# Designing a minibinder against phage head completion protein GPL

The target is the phage head completion protein (GPL) from Desulfoluna.

Target sequence: MPGFTGISNQIDPTAVVKNAPFWPDINLAEFQAAYRLPPDYSDGLLKDRLSLAMLWANGELKGFQHEQQQTGVQTLDEVPVDDGERLGGVHPKVMHYTRAVCCHAKALLLADYATLHRRNDAQADTMESPEAADRWRSESFAALSQIRESLSIMVEAL

Starting binder sequence: SEEERKQVIRDLKRIIFRLLKELRREPDNEDTIERMKALNKMYKAVRKDGSKEDLQKAYDILKEKFKDYDGELKKDVEELLEAIKDYINN

A model of the two together, with the target as the first chain:
Amino acid sequence: MPGFTGISNQIDPTAVVKNAPFWPDINLAEFQAAYRLPPDYSDGLLKDRLSLAMLWANGELKGFQHEQQQTGVQTLDEVPVDDGERLGGVHPKVMHYTRAVCCHAKALLLADYATLHRRNDAQADTMESPEAADRWRSESFAALSQIRESLSIMVEAL
Amino acid sequence: SEEERKQVIRDLKRIIFRLLKELRREPDNEDTIERMKALNKMYKAVRKDGSKEDLQKAYDILKEKFKDYDGELKKDVEELLEAIKDYINN
């Protein structure tokens, strides 16, 4: 049987992980390429970790989503922004959301890889350290904070 | 020109964004929520470079929701409405 059916290392460039209606989908191949994930990670593993990260991010942003929907905003891309803040046509909050999810998913993947390869495989000298997973997690929270809008001090005091 | 049209769109989006920020500082009552909905609808129509029909519908709603508004943003909203009307008629 030909081994080429194991082209699990090649990701369909159009494949997305579907999200809840308010939040953007995330392209699987773009995640793999931009975050330099090993090509031997299966599509299923990447989809699972992105989905878990989406659940986390959406839960953290539930209050933000409610506020936007209350005023008629149906998607994150529709949230008004200052003129010129779209870089290359990409909404700044969509950029931050995508980064938060992808960083969180990468942190999950690094934790899995370190566990599976810790004692049985010494070839992972290019593998990021456990401290790298913490760094990716920290970056995910930083990106998340860029999405939340602070109310004025007066409103917050109420 | 196409560049002038794009500049007007950017200006309208900037004005709407500022109004949404300022309006959010007012009491969170039904009128404020409906006014923010009207501004968000106009923002979407302008951003999408919507048809004159879509822009006119959003304009009519915005004008109606602000007709009894007498707060600090009244003049700014009137200027926005005039700018949108001019844009639709060009």
């Amino acid at each position: 049987m030909p081994g080429f059916t194991g082209i699990s290392n090649q990701i369909d460039p159009t494949a997305v992980v579907k999200n809840a209606p308010f939040w953007p989908d995330i392209n699987l191949a773009e995640f793999q390429a931009a975050y330099r994930l090993p090509p031997d990670y299966s599509d299923g593993l990447l989809k699972d970790r992105l989905s878990l990260a989406m659940l986390w991010a959406n839960g953290e942003l539930k209050g933000f989503q409610h506020e936007q929907q209350q005023t008629g905003v149906q998607t994150l891309d529709e949230v008004p922004v200052d003129d010129g803040e779209r870089l290359g046509g990409v909404h700044p909050k969509v950029m931050h959301y995508t980064r938060a999810v992808c960083c969180h998913a990468k942190a999950l993947l690094l934790a899995d890889y370190a566990t599976l390869h810790r004692r049985n495989d010494a070839q992972a000298d290019t593998m990021e350290s456990p401290e790298a997973a913490d760094r990716w997690r920290s970056e995910s929270f930083a990106a998340l904070s860029q999405i939340r809008e602070s109310l004025s001090i007066m409103v917050e005091a109420l | 020109s196409e560049e002038e049209r794009k500049q007007v769109i950017r200006d309208l989006k900037r004005i709407i964004f500022r109004l949404l920020k300022e309006l959010r500082r007012e009491p969170d009552n039904e009128d404020t929520i409906e006014r923010m909905k009207a501004l968000n609808k106009m923002y979407k129509a302008v951003r999408k470079d919507g048809s004159k029909e879509d822009l006119q519908k959003a304009y009519d709603i915005l004008k109606e929701k602000f007709k009894d508004y007498d707060g600090e943003l009244k003049k700014d909203v009137e200027e926005l409405l005039e700018a949108i009307k001019d844009y639709i008629n060009n």

All structures and binding outcomes described here were computed, not measured.

Variant 1. M36->T + K44->V, both in the binder's second helix, was predicted to weaken binding greatly. In the starting design, M36 lay against target T71, while K44 rested on target E78 and formed a salt bridge with it. The variant could not be placed on the target with confidence. Valine cannot pair with a carboxylate, which may have mattered, but the two substitutions were not separated. The starting design remained the parent sequence.

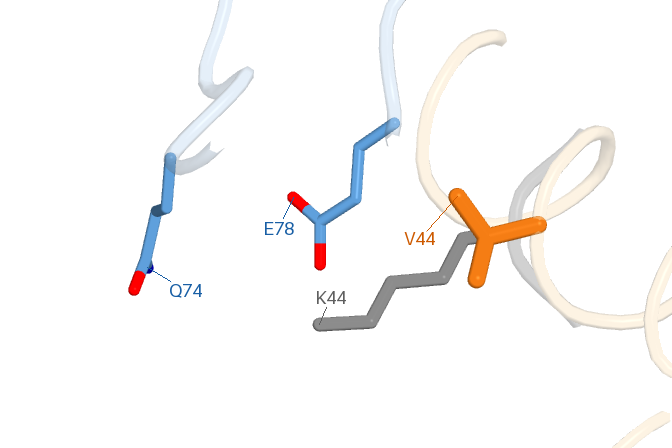
Binder K44->V near target Q74 and E78, with the old side chain in gray, the new one in orange and target residues in blue. In every panel, a dashed line is a polar contact in that particular model; the description keeps to bonds found in a majority of the models.

Variant 2. With E26->D, in a binder loop, the modelled interface improved greatly. Neither side chain touched the target steadily, but the binder shifted position. Binder R5 gained a salt bridge to target D83, although binder E2 also approached that like charge. Binder R10 moved from target D83 to D82, and binder F17 left target P80 and V81. The effect was presumably indirect, perhaps through the shape of the loop. This variant became the parent sequence.

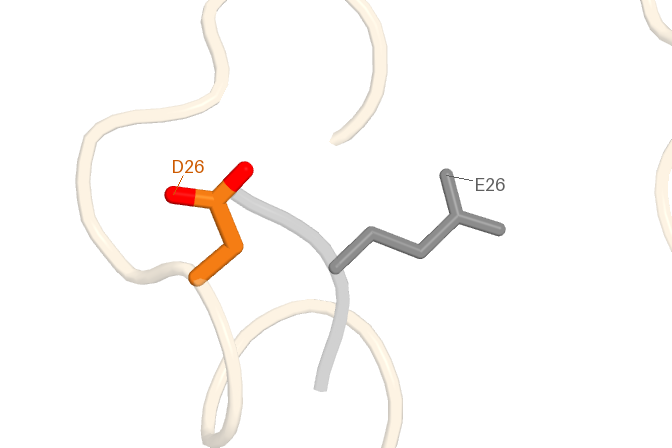
Binder E26->D, with the old binder overlaid on the new pose and no target residue near enough to draw.

Variant 3. F17->I + R24->S, in the binder's first helix, made the modelled interaction much weaker. In the parent sequence, F17 sat against target L151 and M154, while R24 contacted target L151 and formed a salt bridge with target E67. No reliable pose emerged for the variant. Serine has neither the reach nor the charge of arginine, though the smaller side chain at position 17 may also have contributed.

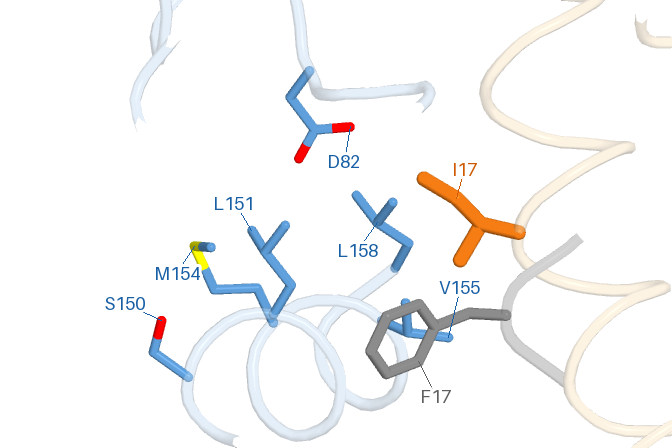
Binder F17->I beside target D82, S150, L151, M154, V155 and L158.

Variant 4. The modelled interface deteriorated sharply with I16->L + R47->Y. In the binder's first helix, leucine kept the contact with target P80. In the second, R47 had formed a salt bridge with target D77 while lying near the like-charged target R86. Tyrosine instead touched target D83 and hydrogen-bonded to R86, and binder K44 stopped packing against target E78. The new contacts may have been a poor exchange for the salt bridge, but the leucine could share responsibility.

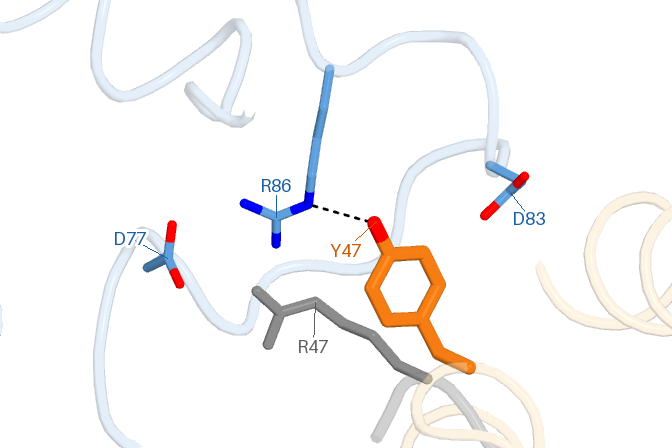
Binder R47->Y with target D77, D83 and R86.

Variant 5. M36->Q was predicted to weaken binding substantially. Glutamine lay against target T71, as methionine had. Nearby, binder N40 gained a hydrogen bond to T71 but lost touch with target V73. A long side chain ending in an amide may suit this spot poorly, although such modest contact changes hardly explained so large a decline.

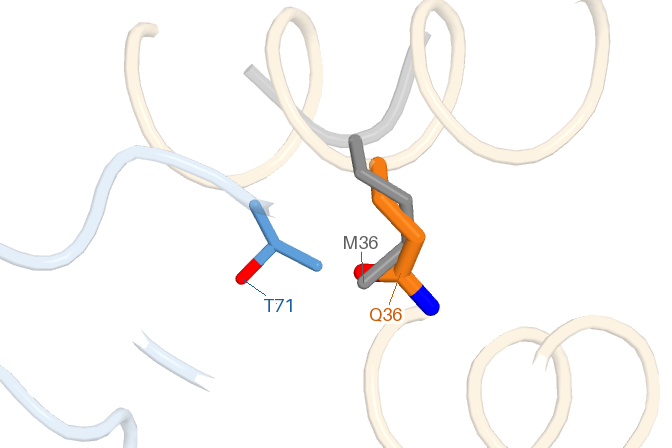
Binder M36->Q next to target T71.

Variant 6. K13->V, in the binder's first helix, left predicted binding about the same. Lysine had stretched along target P80, V81 and D82, forming a salt bridge with D82. Valine kept only the nonpolar neighbours P80 and V81, while binder N40 gained a hydrogen bond to target T71. The salt bridge therefore seemed dispensable in this setting. The parent sequence retained its lysine.

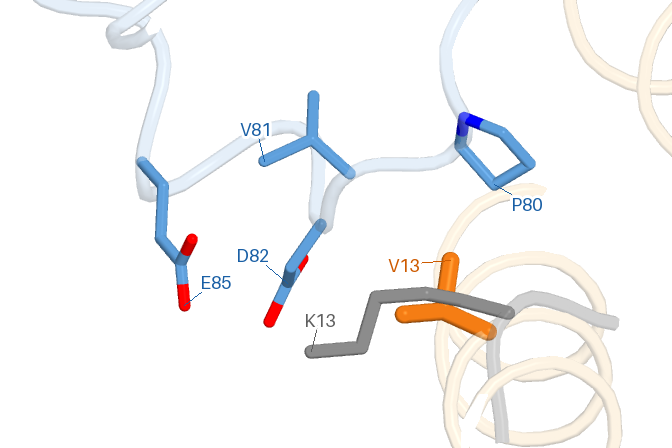
Binder K13->V alongside target P80, V81, D82 and E85.

Variant 7. For K37->L + R47->E, the modelled interaction became far weaker. Binder K37 had rested on target T71 and binder R47 had paired with target D77, but the variant had no dependable pose. Glutamate might have complemented target R86, yet it would also have faced the negative D77. Charge reversal was thus a plausible cause, with the leucine's part unresolved.

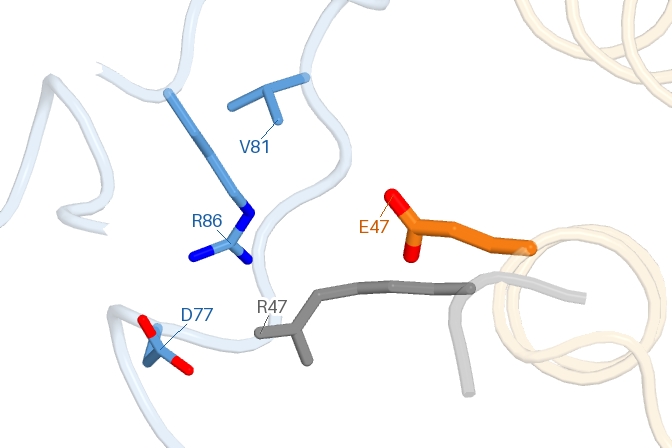
Binder R47->E near target D77, V81 and R86.

Variant 8. L23->F, late in the binder's first helix, caused the modelled interface to deteriorate markedly. Leucine had only grazed target Q70 and T71, whereas phenylalanine pressed against target E67 and Q70. The binder shifted, losing the contact of its I33 with target Q70 and the salt bridge from its R47 to target D77. The larger ring probably made its own contacts at the expense of the overall fit.

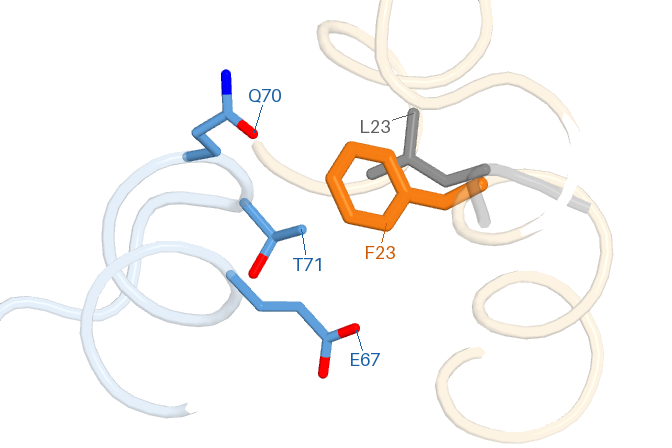
Binder L23->F with target E67, Q70 and T71.

Variant 9. R24->P was predicted to weaken binding considerably. Proline made no lasting target contact, giving up the salt bridge to target E67 and the packing against target L151. The binder moved: its F17 returned to target P80 and V81, and its K13 rather than R5 paired with target D83. Proline also lacks the backbone NH that a helix uses for hydrogen bonding, so distortion may have compounded the loss of charge.

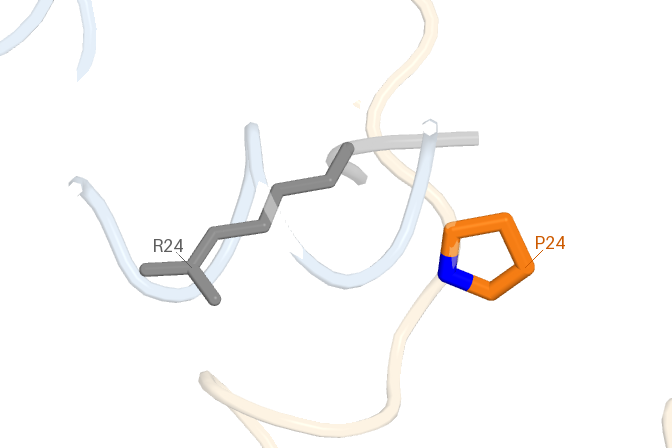
Binder R24->P, with the old binder superimposed on the new pose and no target residue within drawing range.

Variant 10. With K13->I, the modelled interaction got weaker. Isoleucine still touched target P80, V81 and D82 but could not form the salt bridge. Since valine had lost that bridge without penalty, charge alone was an unlikely explanation. Binder N40 also left target V73, and binder R47 lost its pairing with target D77, suggesting that the bulkier branched side chain disturbed the fit elsewhere.

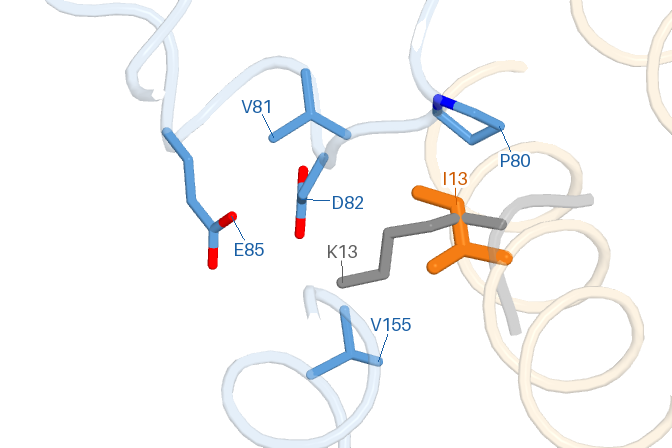
Binder K13->I beside target P80, V81, D82, E85 and V155.

Variant 11. The modelled interface deteriorated with L23->N. Asparagine merely brushed target Q70. Although binder N40 gained a hydrogen bond to target T71, it lost target V73, while binder F17 lost target L151 and binder I33 lost target Q70. With both a larger and a more polar replacement faring worse, leucine appeared to help position its neighbours despite having little target contact itself.

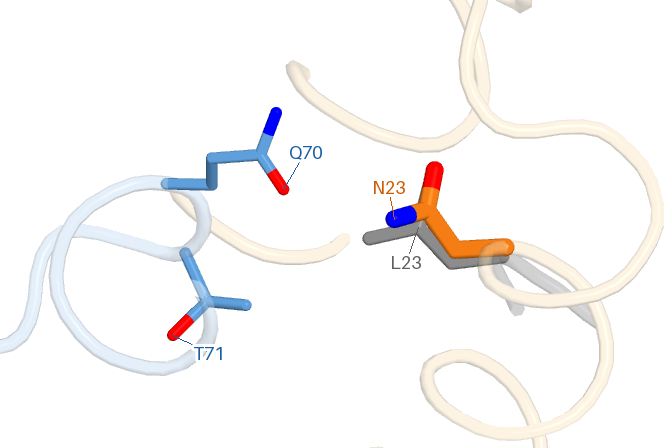
Binder L23->N near target Q70 and T71.

Variant 12. R14->K + N40->R was predicted to weaken binding severely. Binder R14 had no persistent target contact, whereas N40, in the second helix, hydrogen-bonded to the backbone of target T71 and lay against target V73. The variant's placement was uncertain. Fitting a long, charged arginine into the space of a compact amide seemed the likelier difficulty, though neither substitution was tested alone.

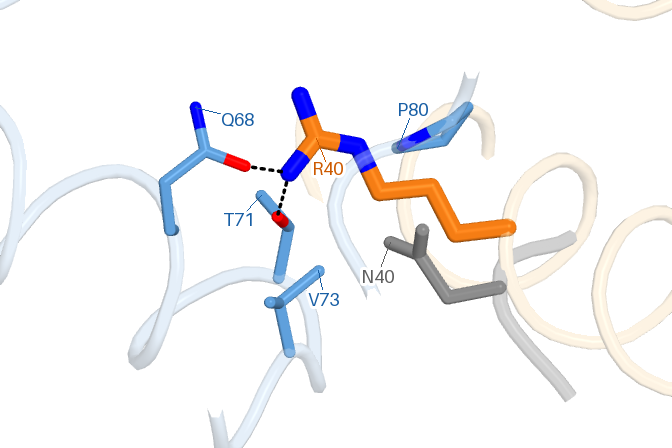
Binder N40->R among target Q68, T71, V73 and P80.

Variant 13. R24->K + Y43->F made the modelled interaction much weaker. Binder R24 had paired with target E67, and Y43, in the second helix, had covered target P80 while hydrogen-bonding to the backbone of target V81. No trustworthy pose was found. Both substitutions look conservative, but phenylalanine lacks the hydroxyl for that bond, and lysine presents its charge with a different reach and geometry. Either could have mattered.

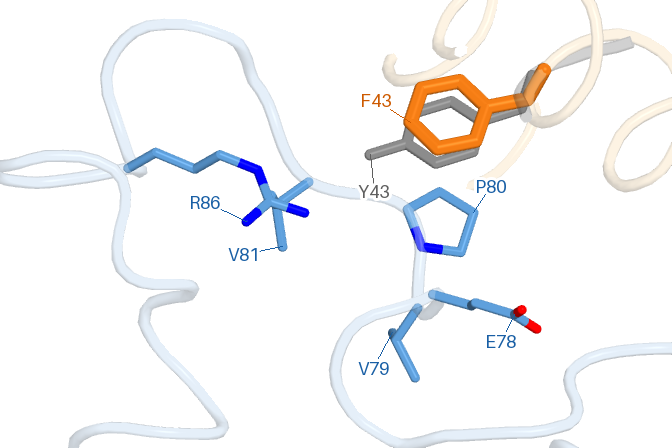
Binder Y43->F with target E78, V79, P80, V81 and R86.

Variant 14. Under K13->I + M36->A, the modelled interface deteriorated greatly. Binder K13 had contacted target P80 through D82 and binder M36 had touched target T71, but the variant lacked a convincing pose. Isoleucine had already been unfavorable alone, and alanine may have deepened the loss by leaving too little side chain to reach T71.

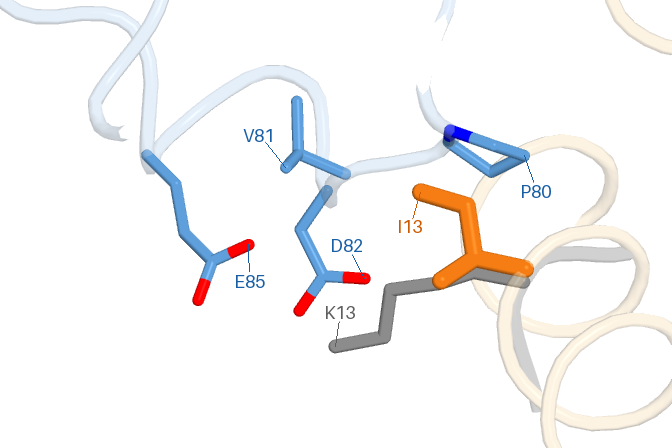
Binder K13->I near target P80, V81, D82 and E85, with the variant overlaid on the earlier design's pose.

Variant 15. Predicted binding was essentially unchanged by K37->Q, in the binder's second helix. Glutamine preserved the packing against target T71 and added a hydrogen bond to the backbone of target Q70, while binder F17 picked up target S152. The positive charge seemed unnecessary here, and the added contacts brought no clear benefit. The substitution was not carried forward.

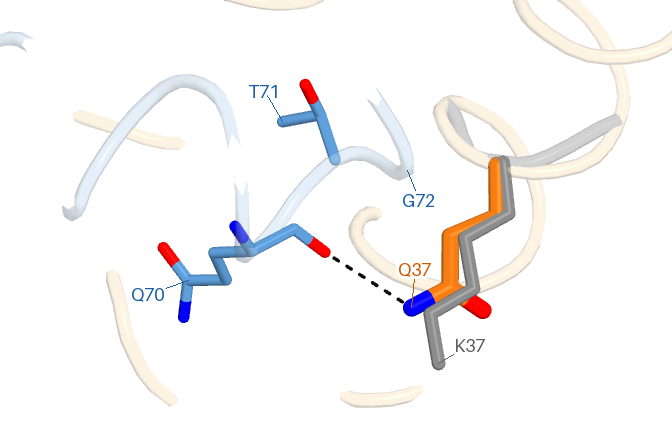
Binder K37->Q beside target Q70, T71 and G72.

Variant 16. With F17->R + M36->T, the modelled interaction got stronger. Arginine gave up phenylalanine's contacts with target L151 and M154 and only skimmed target P80 and V81. Threonine stayed against target T71, which binder L20 now reached too. The shorter side chain may have allowed closer packing there, or arginine may have suited the generally acidic surface, but neither could be credited alone. Threonine's acceptance here also cast suspicion on K44->V in variant 1, albeit in a different background. This variant became the parent sequence.

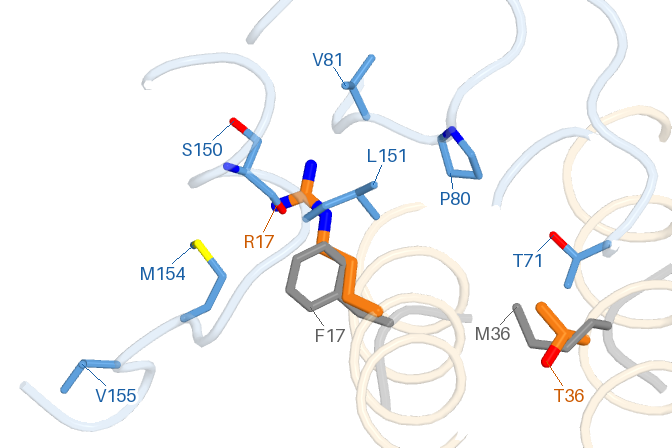
Binder F17->R + M36->T with target T71, P80, V81, S150, L151, M154 and V155.

Variant 17. R14->Y + Y43->V was predicted to weaken binding drastically. Binder R14 had again made no steady contact, while binder Y43 engaged target P80 and the backbone of V81. The variant could not be positioned reliably. Valine offers neither the ring nor the hydroxyl, making position 43 the more likely cause, although an effect of the new tyrosine could not be excluded.

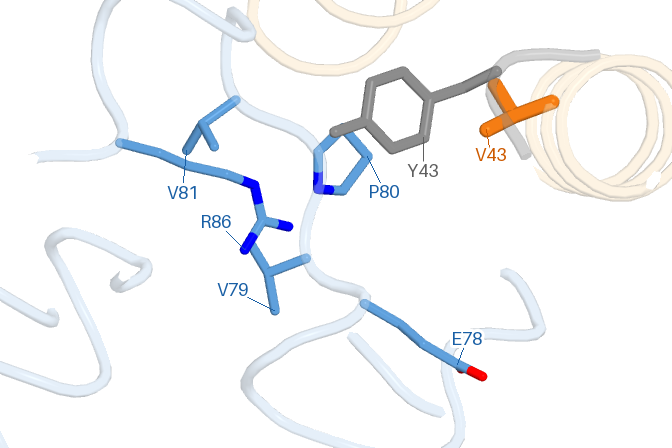
Binder Y43->V near target E78, V79, P80, V81 and R86.

The best design overall was variant 16, carrying E26->D + F17->R + M36->T. Its interface was modelled with confidence, and its predicted binding was far stronger than that of the starting design.

Final binder sequence: SEEERKQVIRDLKRIIRRLLKELRRDPDNEDTIERTKALNKMYKAVRKDGSKEDLQKAYDILKEKFKDYDGELKKDVEELLEAIKDYINN

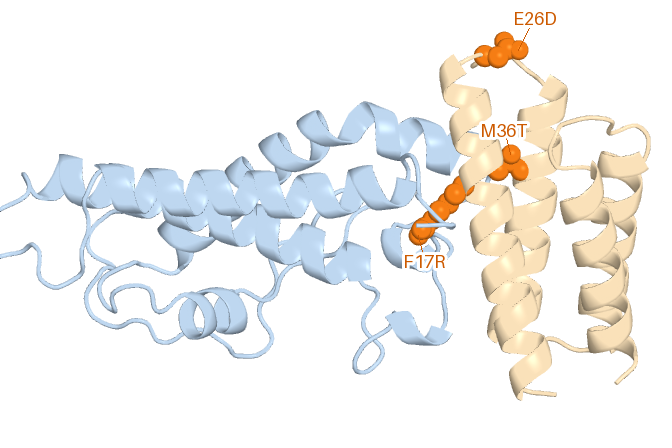
The whole final complex, with the target in pale blue, the binder in pale orange and the side chains that differ from the start as orange spheres.

The predictions favored a binder that met this target's acidic residues with positive side chains: binder R24 at target E67, K44 at E78, R47 at D77 and R5 at D83. Every variant replacing R24, K44 or R47 fared much worse, though all but R24->P included a second substitution. Binder K13 also paired with target D82, but valine served about equally well.

Around target P80 and V81, the favored arrangement combined nonpolar packing from binder I16 with the ring and hydroxyl of binder Y43. Around target Q70 and T71, it used packing from binder L20, I33, T36 and K37, with the compact N40 bonding to the target backbone. Glutamine was tolerated at binder position 37. The predictions also favored leucine at binder position 23, aspartate at loop position 26, and R17 together with T36.

The modelled results argued against phenylalanine or asparagine at binder position 23, proline at 24, glutamine at 36 and isoleucine at 13. Evidence from paired substitutions also discouraged a long, charged residue at 40, any replacement of Y43 and removal of the positive charge at 44 or 47.